# Two Helices on the Edge of a PKD Domain

The surface this binder covers is a patch of β-strands and the loops beside them. An oily strip runs through the middle, acidic side chains lie to one side, and a loop rich in glycine, proline and positive charge borders the other. It belongs to a PKD domain-containing protein from Bacteria. The binder is a 93-residue minibinder that meets the patch with its third and fourth helices.

The structures and the outcomes below are all computed: they are a prediction model's reasonable guesses, not measurements, and whether any of these designs really binds is unknown.

Target sequence: MPGKVEILAIPRKGMGPMDVQFEAIVTELQGTIRFRWHFGDGEESCDKVPPPHLYQAGQYSVVLEAVDVSGRRYTASIGIDAASPG

Starting binder sequence: DEEERALDELLFDEFVASIPPEYAEAREAFERDLREYGRRNAAYRRLFRIFARIYLRNMERIRSPRDREAYLRGMVENYREKVAELAERLRRR

Predicted starting complex, target first:
């Protein structure tokens, strides 16, 4: 099977301010994998499972990059919608 | 391990207790899924831990009854979506 990376984000939608738990889900990737998260608010992380990330009200595009031991790159993205109250 | 499972059970009890009576069907569905899947399968247990932890964390910031109601409705939809996504991934393995 080909390797891939996916984003688990809980929740994806809600009301801001909102904590979101992210996790990188890897399938059929070999060796140690390097991760980089771009949370869409200017913050970044290199963790496979970052700490809960607090979003203010807004809409964000989250990008996850992963690089395997052979240097092959994988990406995934997901939208986060933290609606304004009222 | 045994200590981690004990901590998960405390978290799950707190989460279930936090669901208001007007959402009894959602509470019952979660308790049933915990019994049938979350306590029997490590991947499901991990997902339920994430949901419980994040829900409780976010609810601490929400004081308005109206805003709590809106958030809980979104949480129910999100929970069901994530359970379905995990089930699909497990079928493919």
């Amino acid at each position: 099977m080909p390797g891939k990376v996916e984003i688990l984000a809980i929740p994806r939608k809600g009301m801001g301010p909102m904590d979101v738990q992210f996790e990188a889900i890897v399938t059929e990737l070999q060796g140690t994998i390097r991760f980089r998260w771009h949370f869409g608010d200017g913050e970044e992380s290199c963790d496979k499972v970052p700490p809960p990330h607090l979003y203010q009200a807004g809409q964000y595009s989250v990008v996850l990059e992963a690089v395997d031991v052979s240097g092959r790159r994988y990406t995934a993205s997901i939208g986060i919608d933290a609606a304004s109250p009222g | 391990d045994e200590e981690e499972r004990a901590l998960d059970e405390l978290l799950f009890d707190e989460f279930v207790a936090s669901i208001p009576p007007e959402y009894a069907e959602a509470r019952e569905a979660f308790e049933r899924d915990l019994r049938e899947y979350g306590r029997r399968n490590a991947a499901y247990r991990r997902l339920f831990r994430i949901f419980a932890r994040i829900y409780l964390r976010n609810m601490e910031r929400i004081r308005s009854p109206r805003d709590r109601e809106a958030y809980l409705r979104g949480m129910v939809e999100n929970y069901r979506e994530k359970v379905a996504e995990l089930a699909e991934r497990l079928r493919r393995r």

In the starting model, the binder's helix 3 sets I50, F51 and I54 against the target's I10. Nearby, binder R46 pairs with the target's E23, while R57, N58 and R61 gather around its D19. Helix 4 runs alongside, with D67 near the target's M15, N78 near P11, K82 over L8 and I10, and R89 against I25. Each round mutates the running best, and only an improvement is carried forward.

## Round 1: F51I, R57Q, E81D and R92K

Four binder mutations arrive together: F to I at position 51, R to Q at 57, E to D at 81 and R to K at 92. F51 rests on the target's I10, and R57 contacts P52 and forms a salt bridge with D19. E81 has no lasting contact, and R92 sits near the like-charged K4.

I'd welcome your opinion on whether this set pushes the predicted affinity up or down. Down, and by a lot. The model can no longer place the binder with confidence, so there are no new contacts to read. Q57 cannot form R57's salt bridge, which may contribute, but four mutations moved at once and none can be singled out. The running best stays.

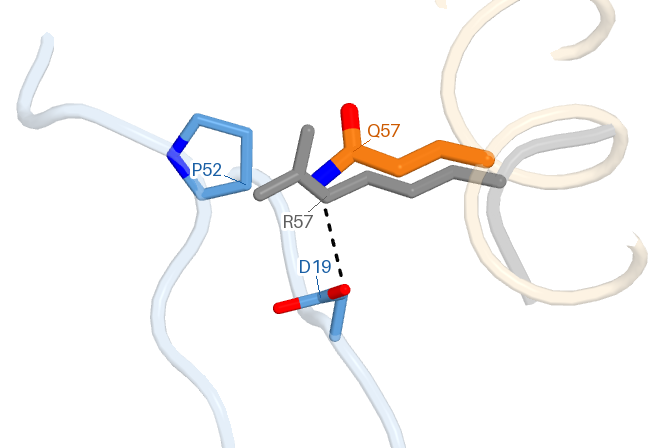
Close-up of R57Q on the binder, with the target's D19 and P52; the old side chain is gray, the new one orange and the target's residues blue. These views use one predicted model apiece and draw its polar contacts as dashes; the description keeps to bonds found in a majority of the models.

## Round 2: N58R

N to R at position 58 acts alone, on helix 3. N58 lies against the target's D19 and its side chain hydrogen-bonds to that residue's backbone.

Any predicted binding penalty from N58R? Yes, a large one. The docked arrangement is no longer predicted reliably. Arginine's charge ought to suit D19, so the likelier problem is size: a long side chain where a compact one fitted. The running best is unchanged.

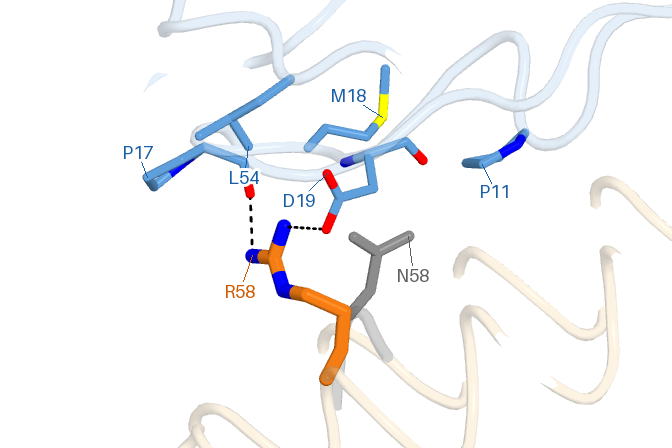
Close-up of N58R on the binder, with the target's P11, P17, M18, D19 and L54.

## Round 3: L47V, I50W, R57Y and D67P

This round combines L to V at position 47, I to W at 50, R to Y at 57 and D to P at 67. L47 only grazes the target's I10, I50 covers I10 and Q21, R57 holds D19 and P52, and D67 touches M15 from helix 4.

Relative to the running best, would this set be expected to raise or lower binding to the target? Lower it, most likely, and far. No trustworthy interface remains in the model. Tryptophan is much bulkier than isoleucine and proline fits poorly inside helices, so either could contribute, but the round cannot separate them. The running best stands.

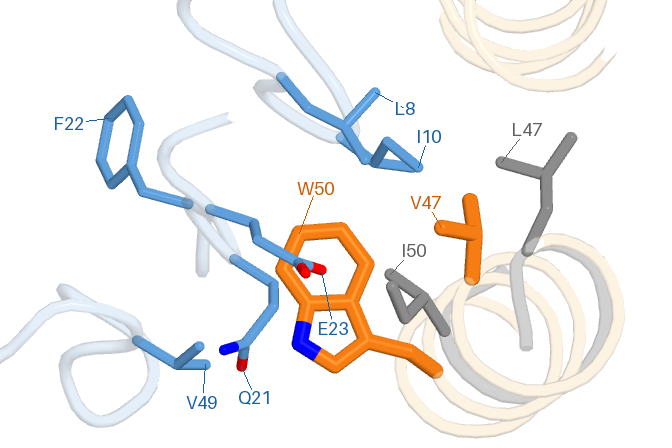
Close-up of I50W and L47V on the binder, with the target's L8, I10, Q21, F22, E23 and V49.

## Round 4: R46K, L47G, I50V and R93F

Now R becomes K at position 46, L becomes G at 47, I becomes V at 50 and R becomes F at 93. R46 pairs with the target's E23, L47 lightly meets I10, and I50 covers I10 and Q21. R93, at the chain's end, has no settled partner.

Which way would you expect these four to push the predicted affinity? Sharply down. The model loses its grip on how the two proteins fit. Glycine makes helices more flexible, so L47G is a plausible contributor, though not a proven one. The running best carries on as before.

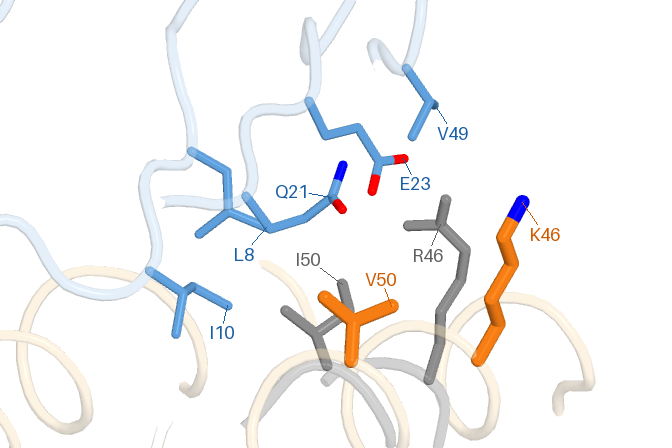
Close-up of I50V and R46K on the binder, with the target's L8, I10, Q21, E23 and V49.

## Round 5: R57Q, R61K, R89P and R93Y

Four arginines change: R to Q at position 57, R to K at 61, R to P at 89 and R to Y at 93. R57 and R61 both form salt bridges with the target's D19, R89 lies along I25 from helix 4, and R93 touches nothing consistently.

Is there a predicted binding penalty from this set? Yes, a heavy one, with no dependable placement left. Proline tends to break helices, which makes R89P a reasonable suspect, but its companions changed too. The running best remains.

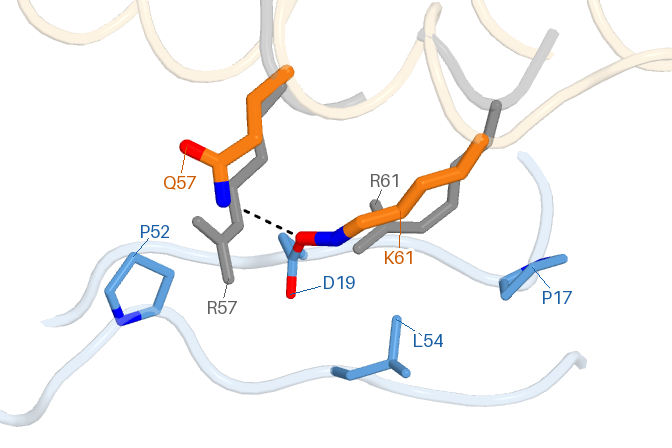
Close-up of R61K and R57Q on the binder, with the target's P17, D19, P52 and L54.

## Round 6: R61M

R to M at position 61 is a lone mutation. R61 forms a salt bridge with the target's D19.

Relative to the running best, would R61M be expected to raise or lower binding? Lower it, most likely. The binder still docks, and M61 now touches the target's D19 and L54. Methionine has no charge to offer an aspartate, so the lost salt bridge is the probable cost. The running best keeps R61.

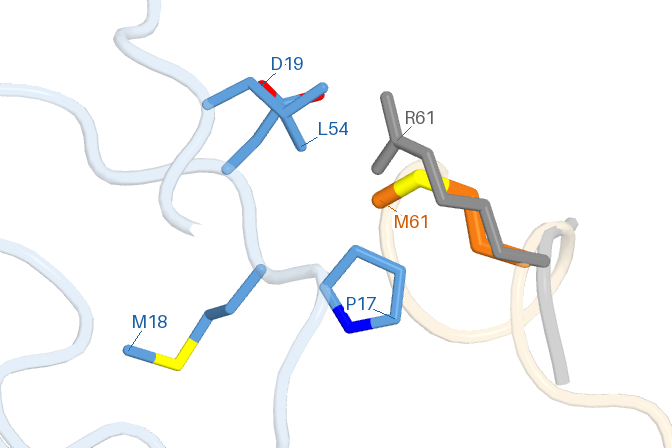
Close-up of R61M on the binder, with the target's P17, M18, D19 and L54.

## Round 7: I50Q and R61H

Here I to Q at position 50 joins R to H at 61. I50 covers the target's I10 and Q21, and R61 again pairs with D19.

Does this pair move the predicted affinity up or down? Down, by a wide margin, and the modelled complex becomes unreliable. Glutamine puts a polar group where an oily one met I10, and histidine is a weaker source of positive charge than arginine. Both may matter, and the pair leaves their shares unknown. The running best is kept.

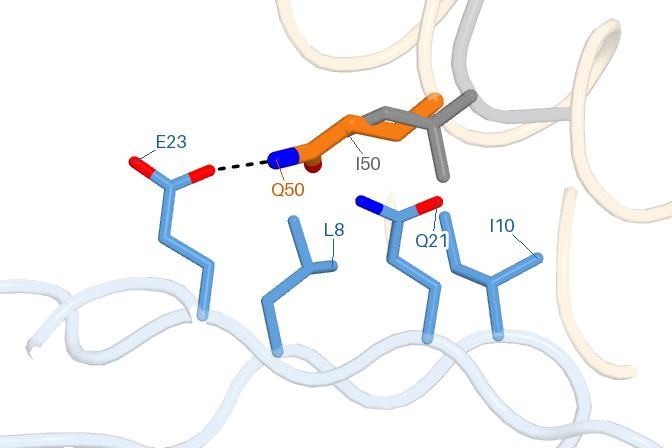
Close-up of I50Q on the binder, with the target's L8, I10, Q21 and E23.

## Round 8: R46M and F51H

Two helix 3 mutations come together: R to M at position 46 and F to H at 51. R46 forms a salt bridge with the target's E23, and F51 leans on I10.

Any predicted binding penalty from this pair? Yes, and it is severe; the model offers no firm interface. M46 cannot pair with E23's charge, and H51 is more polar than the phenylalanine that met I10. Either loss could hurt, but they were not tested apart. The running best holds.

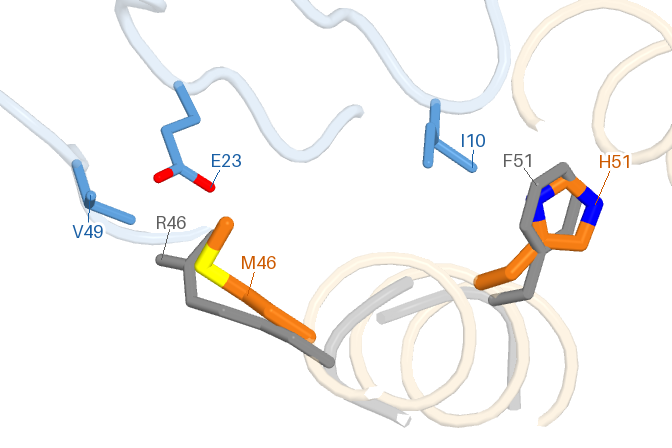
Close-up of R46M and F51H on the binder, with the target's I10, E23 and V49.

## Round 9: R57N and K82E

R to N at position 57 is paired with K to E at 82. R57 contacts the target's P52 and D19, the latter through a salt bridge, while K82 on helix 4 lies over L8 and I10.

Compared with the running best, is predicted binding likely to rise or fall? Neither; it stays about the same. N57 keeps a hydrogen bond to the target's D19, and E82 still touches I10 while forming a salt bridge with R12. Binder M75 also reaches P11, and N78 hydrogen-bonds to R12's backbone. These gains may offset the lost salt bridge at D19. With no improvement, the running best retains R57 and K82.

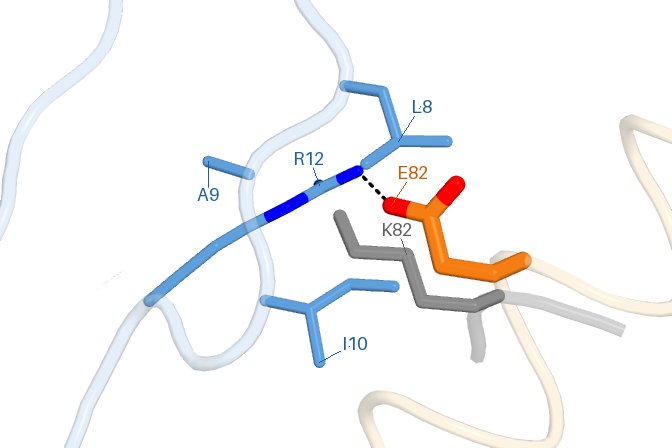
Close-up of K82E on the binder, with the target's L8, A9, I10 and R12.

## Round 10: R89H

R to H at position 89 is tested alone. R89 lies along the target's I25 near the end of helix 4.

Would you guess that R89H lifts or lowers the predicted affinity? It lowers it. H89 finds no stable partner, although binder R61 gains contact with the target's P17. Histidine is shorter, so it probably cannot make arginine's reach to I25. The running best stays with R89.

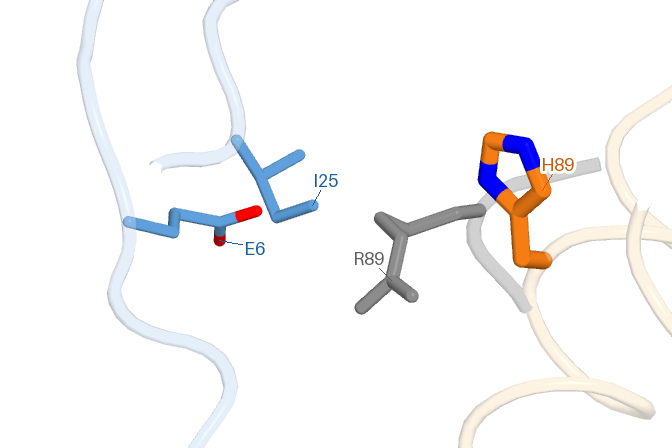
Close-up of R89H on the binder, with the target's E6 and I25.

## Round 11: G74M

G to M at position 74 gives helix 4 a side chain where it had none. G74 makes no lasting contact with the target.

Any predicted binding penalty from G74M? None; it's a bonus. M74 covers the target's G14 and M15. Elsewhere on the binder, D67 and N78 gain hydrogen bonds to the backbones of G86 and K13, and M75 meets P11. The likely reason is simple: a long, oily side chain fills space beside the loop. G74M joins the running best.

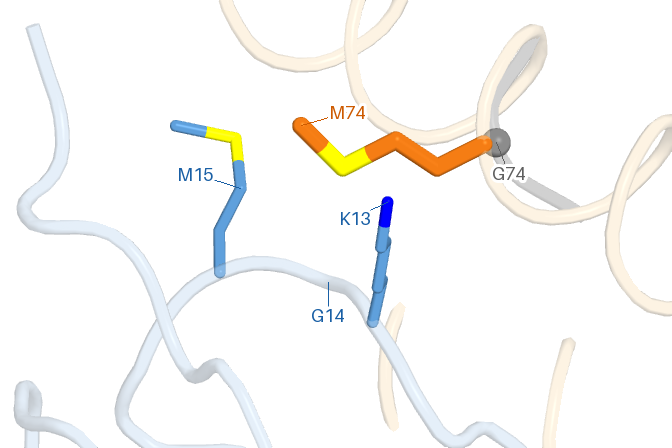
Close-up of G74M on the binder, with the target's K13, G14 and M15.

## Round 12: R46K and A70R

R to K at position 46 comes with A to R at 70. R46 has its salt bridge with the target's E23, while A70 on helix 4 only brushes M15.

Relative to the running best, should this pair raise or lower predicted binding? Raise it, most likely. K46 preserves the salt bridge with E23. R70 lies against M15 and hydrogen-bonds to the backbone of S84, contacts that alanine is too small to make. That points towards A70R, though the pair was not split. Both mutations enter the running best.

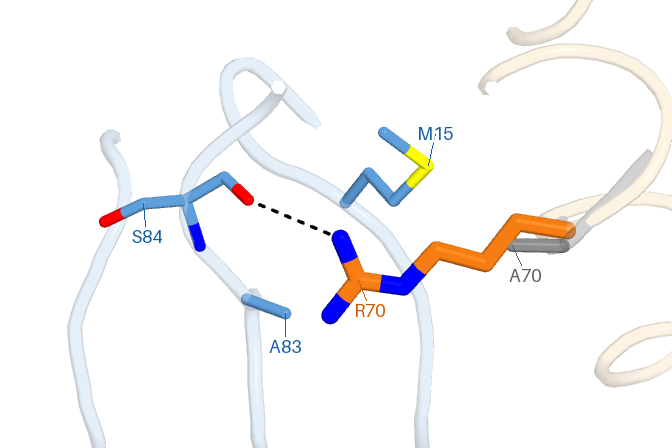
Close-up of A70R on the binder, with the target's M15, A83 and S84.

## Round 13: F30M

F to M at position 30 falls on helix 2, away from the target. F30 makes no steady contact with it.

I'd be curious whether you think F30M pushes the predicted affinity up or down. Down. M30 doesn't contact the target either, but binder K82 loses a hydrogen bond to the backbone of the target's A9. How a change on helix 2 leads to that is not clear from the contacts. The running best keeps F30.

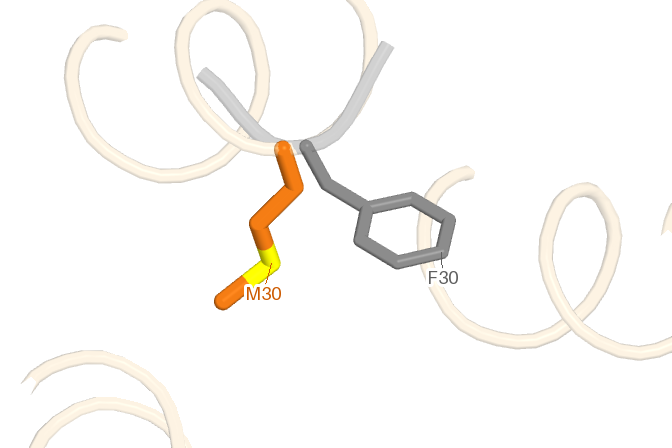
Close-up of F30M on the binder, with no target residue close enough to be drawn.

## Round 14: A42P and L47P

Helix 3 receives two prolines: A to P at position 42 and L to P at 47. A42 is clear of the target, and L47 makes only slight contact with I10.

Is there a predicted binding penalty from the two prolines? Yes, a large one. P42 still touches nothing, P47 still grazes I10, and K82's hydrogen bond to A9's backbone disappears. So small a change in contacts doesn't explain so large a drop; disruption of the helix by proline is the likelier reason. The running best stays free of both.

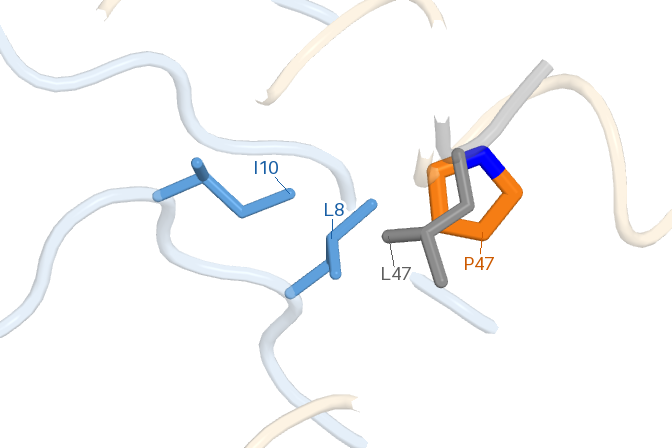
Close-up of L47P on the binder, with the target's L8 and I10.

## Round 15: M74L

M to L at position 74 revisits the residue added in round 11. M74 covers the target's G14 and M15.

Would M74L be expected to raise or lower binding relative to the running best? Neither; it would likely leave it unchanged. L74 still touches G14 but gives up M15. Both side chains are oily and similar in size, which may be why the swap matters so little. The running best keeps M74.

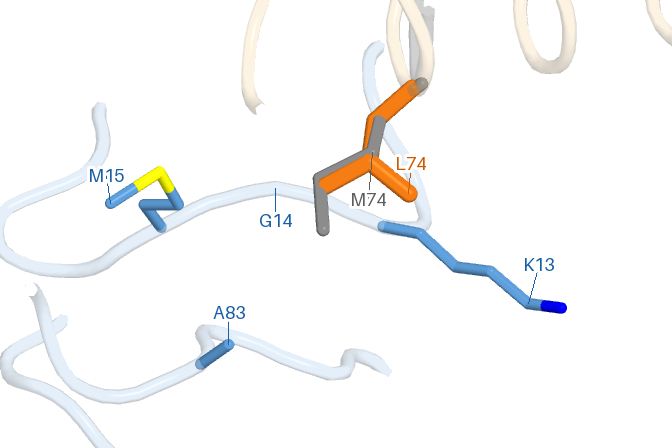
Close-up of M74L on the binder, with the target's K13, G14, M15 and A83.

## Round 16: I54M, Y71F, R73E and K82L

Four mutations combine: I to M at position 54, Y to F at 71, R to E at 73 and K to L at 82. I54 touches the target's P11, Q21 and P52, Y71 rests on G14, and R73 is free of contact. K82 covers I10 and hydrogen-bonds to A9's backbone, but sits near the like-charged R12.

Up or down for the predicted affinity? Up. M54 now spans the target's I10, D19, V20 and Q21, F71 stays on G14, and L82 covers I10 and R12. Binder E85 forms a salt bridge with R12, R70 adds a hydrogen bond to G86's backbone, and R61 meets P17. Removing a positive charge beside R12 may help, but credit can't be divided among the four. All of them join the running best.

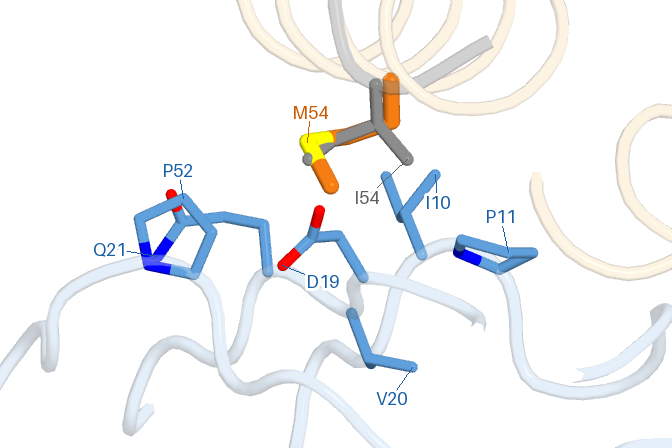
Close-up of I54M on the binder, with the target's I10, P11, D19, V20, Q21 and P52.

## Round 17: L47F

L to F at position 47 is a single mutation on helix 3. L47 lightly touches the target's L8 and I10.

Any predicted binding penalty from L47F? None, and no bonus either. F47 makes fuller contact with I10 but no longer meets L8. One oily side chain replaces another at the margin of the interface, so a small effect is unsurprising. The running best keeps L47.

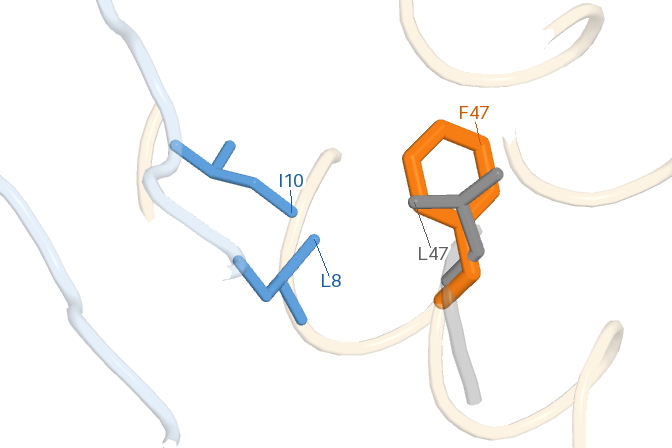
Close-up of L47F on the binder, with the target's L8 and I10.

## Round 18: F51W

F to W at position 51 swaps one aromatic side chain for a larger one. F51 sits on the target's I10.

Does F51W look likely to strengthen or weaken binding, compared with the running best? Weaken it, and greatly. W51 still meets I10, and binder F71 gains M15, but N78 loses its hydrogen bonds to the backbones of R12 and K13, and L82 loses R12. The extra bulk probably forces helix 4 to give ground. The running best keeps F51.

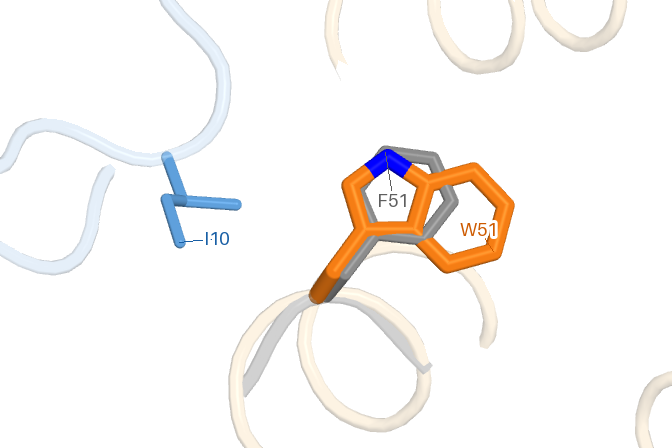
Close-up of F51W on the binder, with the target's I10.

## Round 19: L82F

L to F at position 82 tests a bigger oily side chain on helix 4. L82 covers the target's I10 and R12.

What would you expect L82F to do to the predicted affinity? It goes down. F82 has no lasting contact, and E85's salt bridge with R12 is lost. New touches from binder L47 to L8, I50 to E23 and M54 to P52 don't make up for it. Phenylalanine is probably too bulky here. The running best keeps L82.

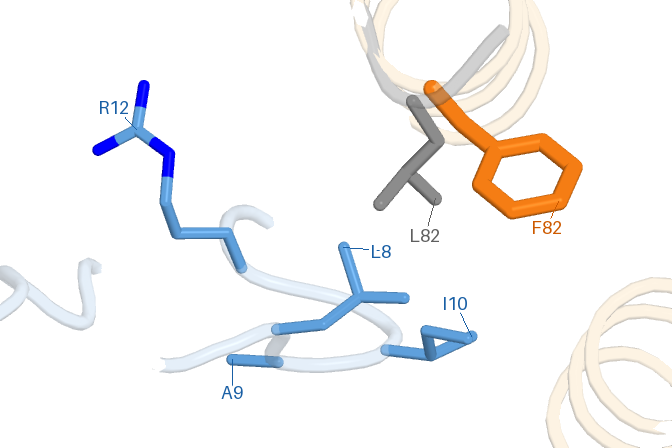
Close-up of L82F on the binder, with the target's L8, A9, I10 and R12.

## The final design

The overall best is therefore the design from round 16, predicted to bind far better than the starting one. It carries R46K, I54M, A70R, Y71F, R73E, G74M and K82L.

Final binder sequence: DEEERALDELLFDEFVASIPPEYAEAREAFERDLREYGRRNAAYRKLFRIFARMYLRNMERIRSPRDRERFLEMMVENYRELVAELAERLRRR

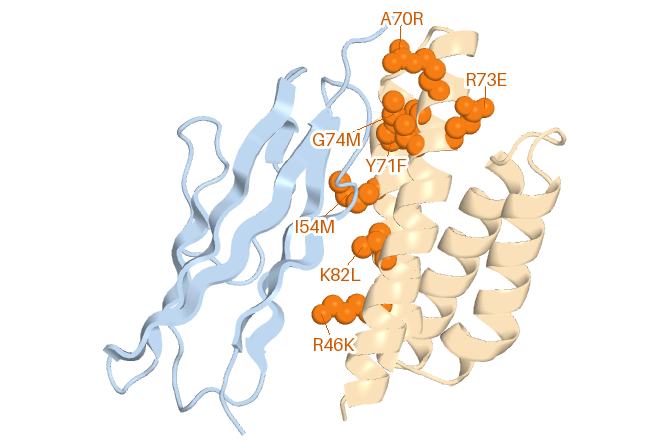
The whole final complex, with the target pale blue, the binder pale orange and the side chains that differ from the start shown as orange spheres.

## What this target wants from a binder

The predictions favor an oily core on helix 3, facing the target's I10. F51 is the clearest case, since even tryptophan costs a great deal. I50 appears to want to stay as it is, though its replacements were only tried in company. Methionine suits position 54 in the final model, but it arrived with three other mutations.

Around D19, the predictions favor compact N58 and positively charged R61. R57 also pairs with D19, yet asparagine there was tolerated alongside K82E, so its charge looks helpful rather than essential. At position 46, a positive charge facing E23 seems enough, as lysine keeps the salt bridge.

On helix 4, position 74 wants an oily side chain, methionine or leucine, beside G14. Arginine at 70 appears useful for reaching the M15 side chain and the backbones of S84 and G86. Leucine fits position 82 better than phenylalanine, E85 can pair with R12, and R89 is worth keeping for I25 and, in the final model, E6.

The predictions advise against extra bulk at positions 51, 58 and 82, and against uncharged replacements for R61. Prolines inside helices 3 and 4 appeared only in rounds that fared badly, always in company, so they are best treated as a strong suspicion. F30 adds a last caution: a residue that never touches the target can still matter.